# Fitting a nanobody to AZC_4471

A methionine on a strand of the UPF0102 protein AZC_4471, from Azorhizobium caulinodans, offers a binder two things: a backbone to hydrogen-bond with and a greasy side chain to lean on. Helical and loop residues complete the site, which we approach with a nanobody.

Target sequence: MARPPPPDTPARRRKQAAHARGLAAEDRAAAVLEAQSFRILARRLRTSAGELDLVARRDDLLVFCEVKLRRSLAEAAESLQLRQRRRIIAAAELFLADHPELAPLAMRFDAILLGRDGGAEHLEGAFELEG

Starting nanobody: EVQLVESGGGLVQPGGSLRLSCAASGFTIGSYFTAWYRQAPGKGRELVAGITFGGTTYYADSVKGRFTISRDNAKNTLYLQMNSLRPEDTAVYYCAALVELPSNPKEAKFYWGQGTLVTVSS

Modelled complex:
Amino acid sequence: MARPPPPDTPARRRKQAAHARGLAAEDRAAAVLEAQSFRILARRLRTSAGELDLVARRDDLLVFCEVKLRRSLAEAAESLQLRQRRRIIAAAELFLADHPELAPLAMRFDAILLGRDGGAEHLEGAFELEG
Amino acid sequence: EVQLVESGGGLVQPGGSLRLSCAASGFTIGSYFTAWYRQAPGKGRELVAGITFGGTTYYADSVKGRFTISRDNAKNTLYLQMNSLRPEDTAVYYCAALVELPSNPKEAKFYWGQGTLVTVSS
């Protein structure tokens, strides 16, 4: 009767593995923040200006944290400095505008850099608003 | 130091108009997120309208079509034009800006003005 569905292709398996590595990277980054007593308020939060990877709070500090996974820690560091700063800032501004209960907090932009070689680094204050 | 000074509040009849002004000093208003919030008696402070560095505006649903946020970079001033005012618009209106801390530019917070009272009453 019906033929079995075609097996997974190597291209499909590679795409699924890349997606899984991205989810694992965000879990690793969340764990880094939680180990420093941050509470995660949101993950992969969409705004009209873009997506915020992690939003976290510790005491009176609100952190918008980007997660970068590359082949090595050095590549992850370079990629952060070359893109997306303005988009992340605009997304954070819109998030704060929609959450006036958080407006009294100080806020900061962090990055967590992960290498597939196992390296990891948490950059506090990775970039500034306009300043 | 960052300072925000609101003006233009007052008593107005329903259906009337007011224009609020917020004079900013200590930062360039066009380079930062700035906004109007309001607080009615017994209620929390809520966003009314905001404008981003790039000029994108945001409005609370309750004021869309009636209020317009704008800024004049030459005067370093933020405005809120309020038309078709209703009694539920009665509140203290606050100007706000998200600006870096002078002691640590890696951090930022909202700075607030003292507020200006708007009363909409027959």

All structures and outcomes here come from computational prediction, with nothing measured. Numbering runs sequentially along each chain, without an antibody scheme. Each mutant is made from and compared with the baseline, the best design so far.

## The strand and its flanks

Problem: Would you expect Leu98Val with Phe110Trp, both in CDR3, to loosen the binder's predicted hold?

Solution: Yes, it loosens greatly. Binder Leu98 rests against target Met107 and Leu129, and binder Phe110 against target Leu96 and Ala103. The mutant cannot be placed reliably, so its contacts are unknown and neither swap can be singled out.

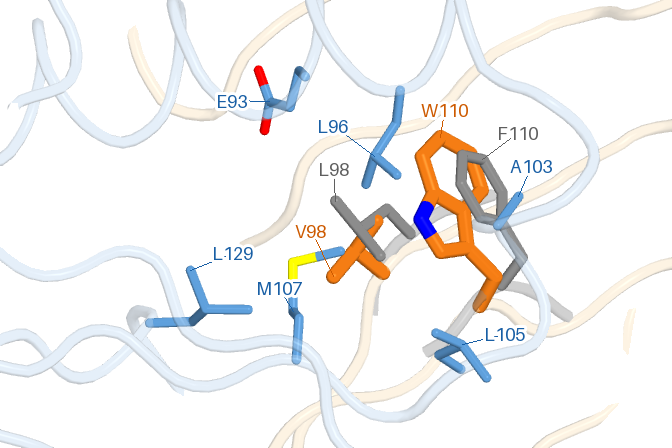
Leu98Val and Phe110Trp near target Leu96, Ala103, Met107 and Leu129, with old side chains gray, new ones orange and target residues blue. These views use one predicted model apiece and draw its polar contacts as dashes; the text follows the consensus of the predictions, so the two can differ.

Problem: Is Phe53Tyr, in CDR2, a gain, a loss or neutral for predicted binding?

Solution: Neutral, so the baseline stays. Phenylalanine lies against target Arg86 and Glu130, which tyrosine only grazes. Binder Ser31 and Tyr32 pick up target Gly131, while binder Glu100 loses its hydrogen bond to the target's Glu130 backbone. These changes may offset one another.

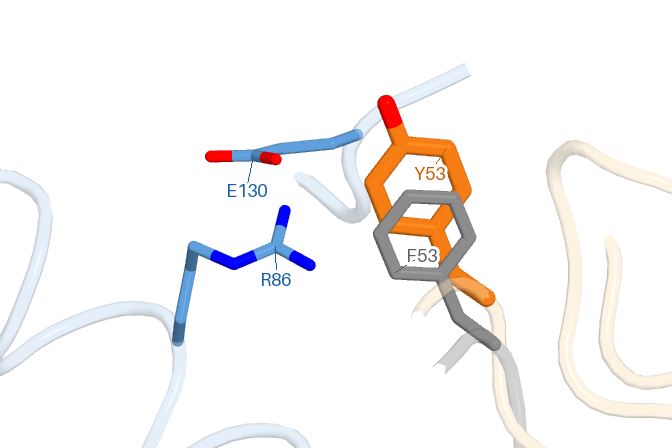
Phe53Tyr beside target Arg86 and Glu130.

Problem: Which direction does predicted binding move with Leu98Trp?

Solution: Downward. Tryptophan keeps leucine's partners, target Met107 and Leu129, and adds target Phe64, Ala92, Glu93, Leu96 and Phe109. Binder Glu100 again loses its hydrogen bond. Touching more need not mean fitting better, and the double ring may crowd this hydrophobic patch.

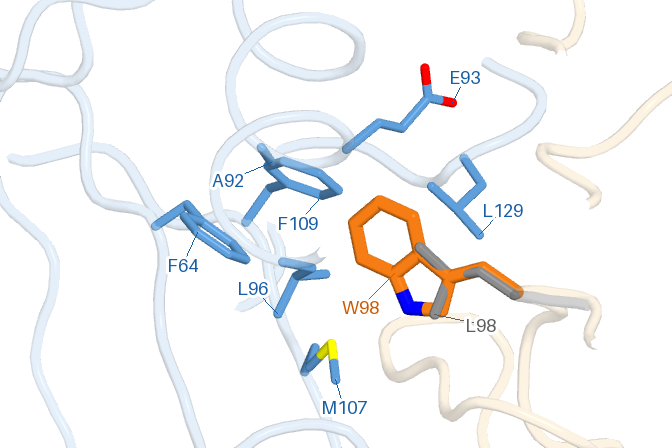
Leu98Trp among target Phe64, Leu96, Met107, Phe109 and Leu129.

## CDR1 and CDR2, between helix and tail

Problem: Is the CDR1 mutant Phe33Tyr predicted to be a stronger binder than the baseline, or a weaker one?

Solution: A weaker one. Phenylalanine meets the target's helical Glu93 and Ala97, whereas tyrosine keeps only Glu93. The added hydroxyl may be hard to accommodate, since a polar group is costly to bury without a partner.

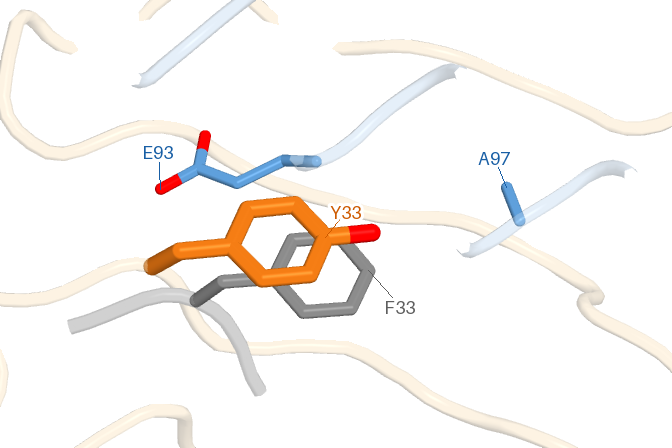
Phe33Tyr beside target Glu93 and Ala97.

Problem: Would you expect Phe33Ile to loosen the modelled hold?

Solution: Yes, by a lot. Isoleucine trades target Glu93 and Ala97 for Ile89, the nanobody shifts, and binder Pro105 leaves target Glu128. A short, branched side chain apparently cannot replace the flat ring, although both are hydrophobic.

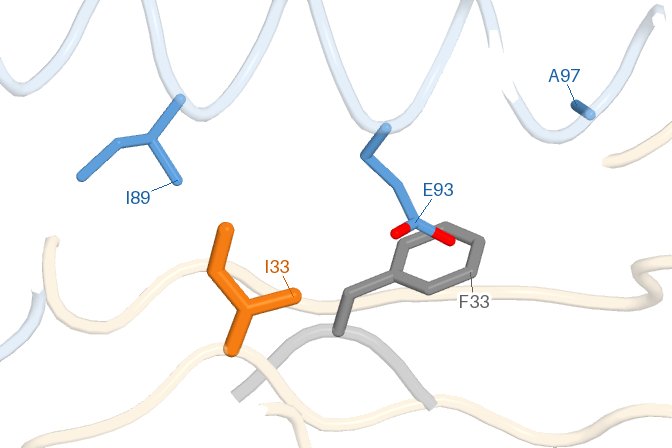
Phe33Ile with target Ile89, Glu93 and Ala97.

Problem: Label Phe33Leu with Thr52Gln as gain, loss or neutral for predicted binding.

Solution: Loss. Leucine keeps target Glu93 but exchanges Ala97 for Ile89. In CDR2, glutamine reaches target Arg86, where threonine only brushed Glu93. The nanobody shifts, taking its Leu98 off target Leu129 and bringing its Glu100 near the like-charged target Glu130. Either swap could be responsible.

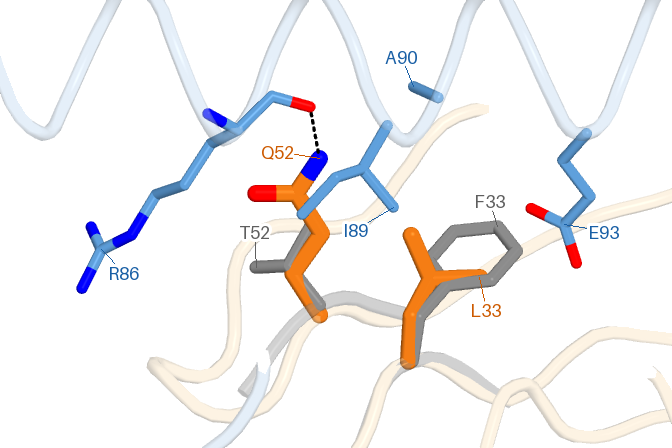
Phe33Leu and Thr52Gln near target Arg86, Ile89 and Glu93, with the old binder laid onto the new pose.

Problem: Which way does predicted binding move with Ser31Asn, in CDR1?

Solution: Nowhere; it stays about flat, and the swap is dropped. Serine skims target Glu130, and asparagine skims Glu130 and Gly131, suggesting a peripheral position. Binder Glu100 loses its hydrogen bond here too, at no evident cost.

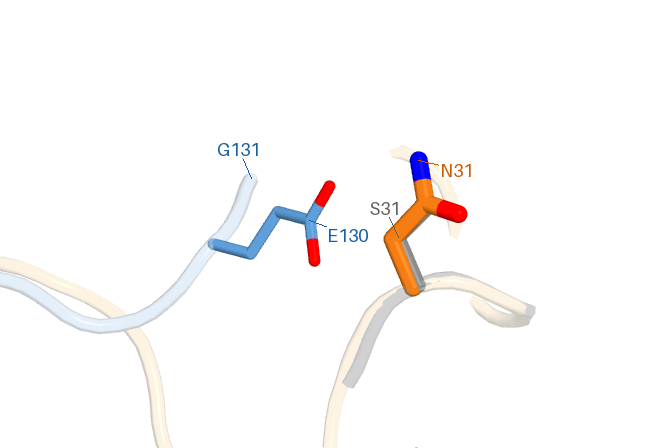
Ser31Asn beside target Glu130 and Gly131.

Problem: Which better describes Phe53Ser, a stronger predicted binder than the baseline or a weaker one?

Solution: A stronger binder, and it becomes the baseline. The ring's contacts with target Arg86 and Glu130 give way to hydrogen bonds with target Glu93, from both the serine's side chain and its backbone. A small polar residue probably lets that carboxylate come close, outweighing the loss of binder Glu100's hydrogen bond.

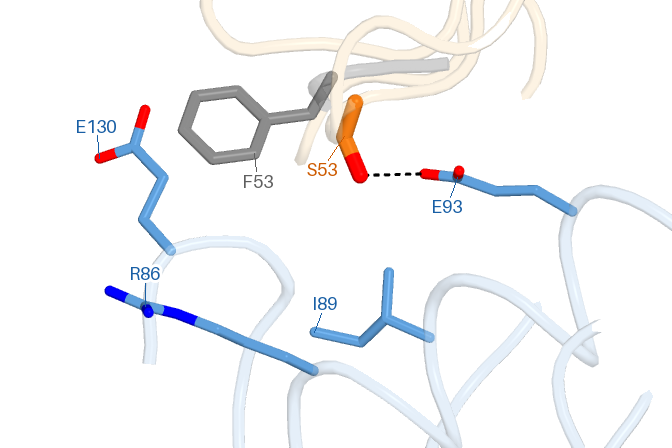
Phe53Ser with target Arg86, Ile89, Glu93 and Glu130.

Problem: With Ser53 in place, would you expect Tyr32Trp, in CDR1, to loosen the predicted hold?

Solution: Yes, severely. Both rings lie against target Leu129 and Glu130, so the contacts do not explain the drop.

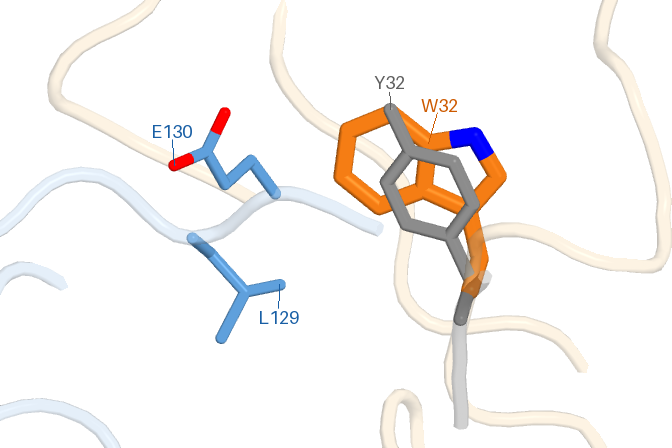
Tyr32Trp beside target Leu129 and Glu130.

Problem: Does Phe33Asn count as a gain, a loss or neutral for computed binding?

Solution: A large loss. In this baseline, binder Phe33 leans on target Glu93, but asparagine meets target Glu130 instead. The nanobody shifts, its Ser53 loses its hydrogen bonds to target Glu93, and its framework Tyr37 bonds there instead. Taken together, the swaps at position 33 suggest that a plain phenyl ring seats the binder best.

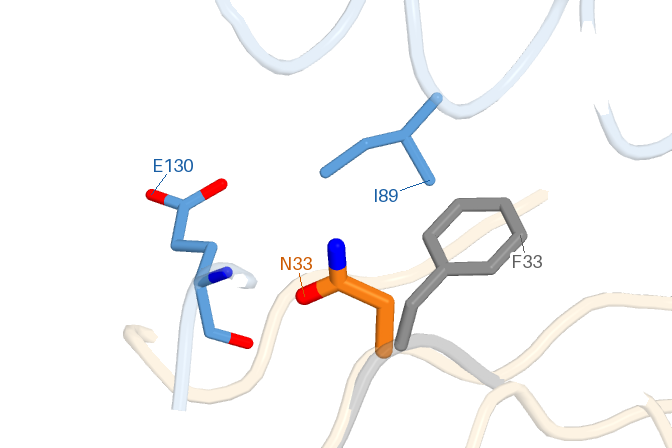
Phe33Asn near target Ile89 and Glu130, with the old binder laid onto the new pose.

## CDR2 and CDR3, across helix, strand and tail

Problem: Which direction does predicted binding move with Thr52Ala and Leu98Met together?

Solution: Sharply downward. Threonine lightly touches target Glu93 and Leu94, and alanine only Glu93. Methionine keeps leucine's partners, target Met107 and Leu129. Such small differences neither explain the fall nor show which swap causes it.

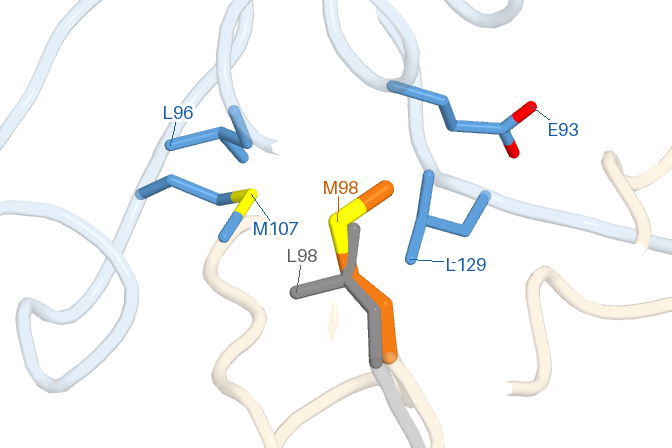
Leu98Met among target Glu93, Leu96, Met107 and Leu129.

Problem: Is Tyr58Trp with Ala108Leu expected to bind more strongly than the baseline, or more weakly?

Solution: Far more weakly. In CDR2, Tyr58 covers target Leu94. In CDR3, Ala108 pairs backbone to backbone with target Met107 and nestles against Met107 and Leu129. The mutant yields no trustworthy arrangement. Such close pairing may leave no room for leucine, but the tryptophan could also be at fault.

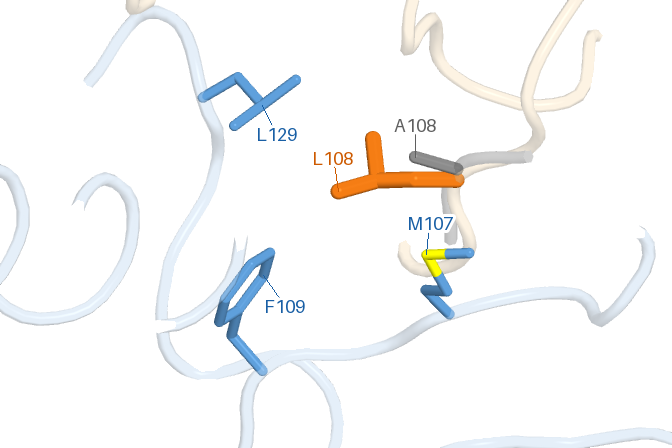
Ala108Leu with target Met107, Phe109 and Leu129.

Problem: Would you expect Glu107Asp, in CDR3, to loosen the predicted hold?

Solution: Yes, it loosens. Glutamate lies along target Leu61 and Arg108, while aspartate, one carbon shorter, hardly reaches them or target Met107. The charge is unchanged, so reach seems to be what matters.

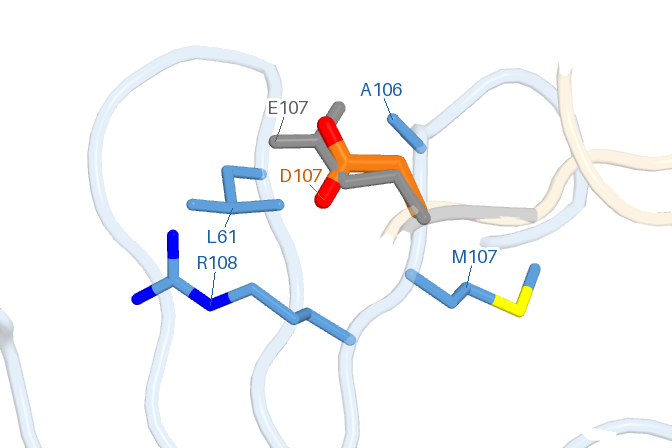
Glu107Asp near target Leu61, Met107 and Arg108.

Problem: Label the CDR3 pair Leu98Lys and Pro105Lys as gain, loss or neutral for predicted binding.

Solution: A large loss. Binder Lys98 keeps target Met107 and hydrogen-bonds to the backbone of target Ala103 and Leu105, but both it and binder Ala108 lose target Leu129. Binder position 105 touches target Glu128 either way. Putting a charge in the hydrophobic patch may cost more than the new bonds repay, though neither swap is tested alone.

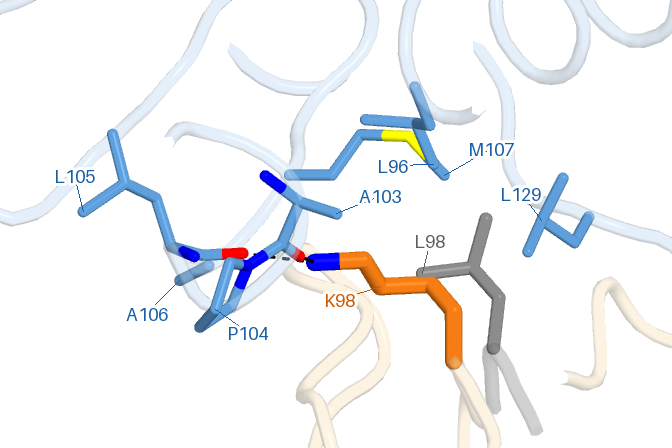
Leu98Lys among target Ala103, Leu105, Met107 and Leu129.

Problem: Which way does computed binding move with Glu100Lys, in CDR3?

Solution: It stays about level, and the baseline keeps glutamate. Contact with target Leu129 is exchanged for a salt bridge to target Glu128. Lysine complements this acidic tail, but competition from water may leave little net benefit.

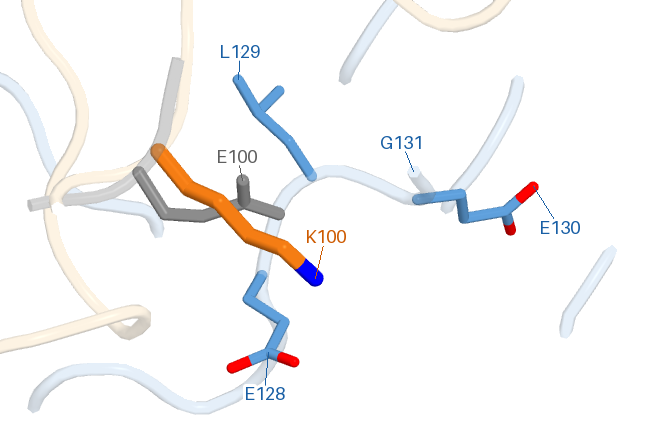
Glu100Lys beside target Glu128, Leu129 and Glu130.

Problem: Which better describes Thr52Leu with Glu107Leu, a stronger predicted binder than the baseline or a weaker one?

Solution: A stronger binder, and both swaps are kept. Binder Leu52 settles against target Glu93 and Leu94, which threonine only grazed. Binder Leu107 loses target Leu61 but stays on Arg108, suggesting that this contact needs length more than negative charge. Binder Tyr58 also gains target Ala97, and binder Phe110 gains target Met107. Fuller contact with the helix is a plausible cause, but the credit cannot be divided between the swaps.

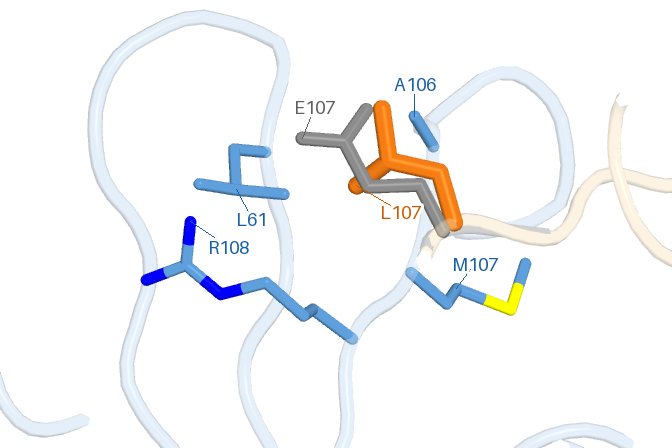
Glu107Leu near target Leu61, Met107 and Arg108.

## The whole interface

The best design carries Thr52Leu, Phe53Ser and Glu107Leu. It is predicted to bind far better than the start, and its interface is modelled with confidence.

Final sequence: EVQLVESGGGLVQPGGSLRLSCAASGFTIGSYFTAWYRQAPGKGRELVAGILSGGTTYYADSVKGRFTISRDNAKNTLYLQMNSLRPEDTAVYYCAALVELPSNPKLAKFYWGQGTLVTVSS

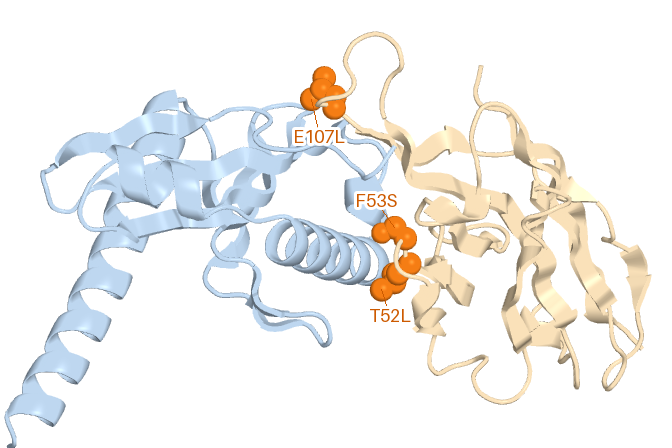
The final complex, with the target pale blue, the binder pale orange and the side chains that differ from the start as orange spheres.

On the target's helix, the predictions favor surrounding Glu93 with a phenyl ring at binder position 33 and a small hydrogen-bonding serine at 53. Binder Leu52, favored in combination with Leu107, adds contact with target Glu93 and Leu94. Binder Tyr58 covers target Leu94 and Ala97 and hydrogen-bonds to Asp98, while framework Leu47 also meets target Ala97.

Around target Met107 and Leu129, they favor keeping the binder's hydrophobic Leu98 and Phe110 and its small, backbone-paired Ala108, although most of that evidence comes from paired swaps. Binder position 107 appears to need enough length to lie along target Arg108, and position 32 does much better with tyrosine than tryptophan. Binder positions 31 and 100 tolerate the swaps tried, without benefit.

The predictions argue against replacing binder Phe33, shortening 107 to aspartate or enlarging 98 to tryptophan, and more tentatively against charge at 98 or bulk at 108.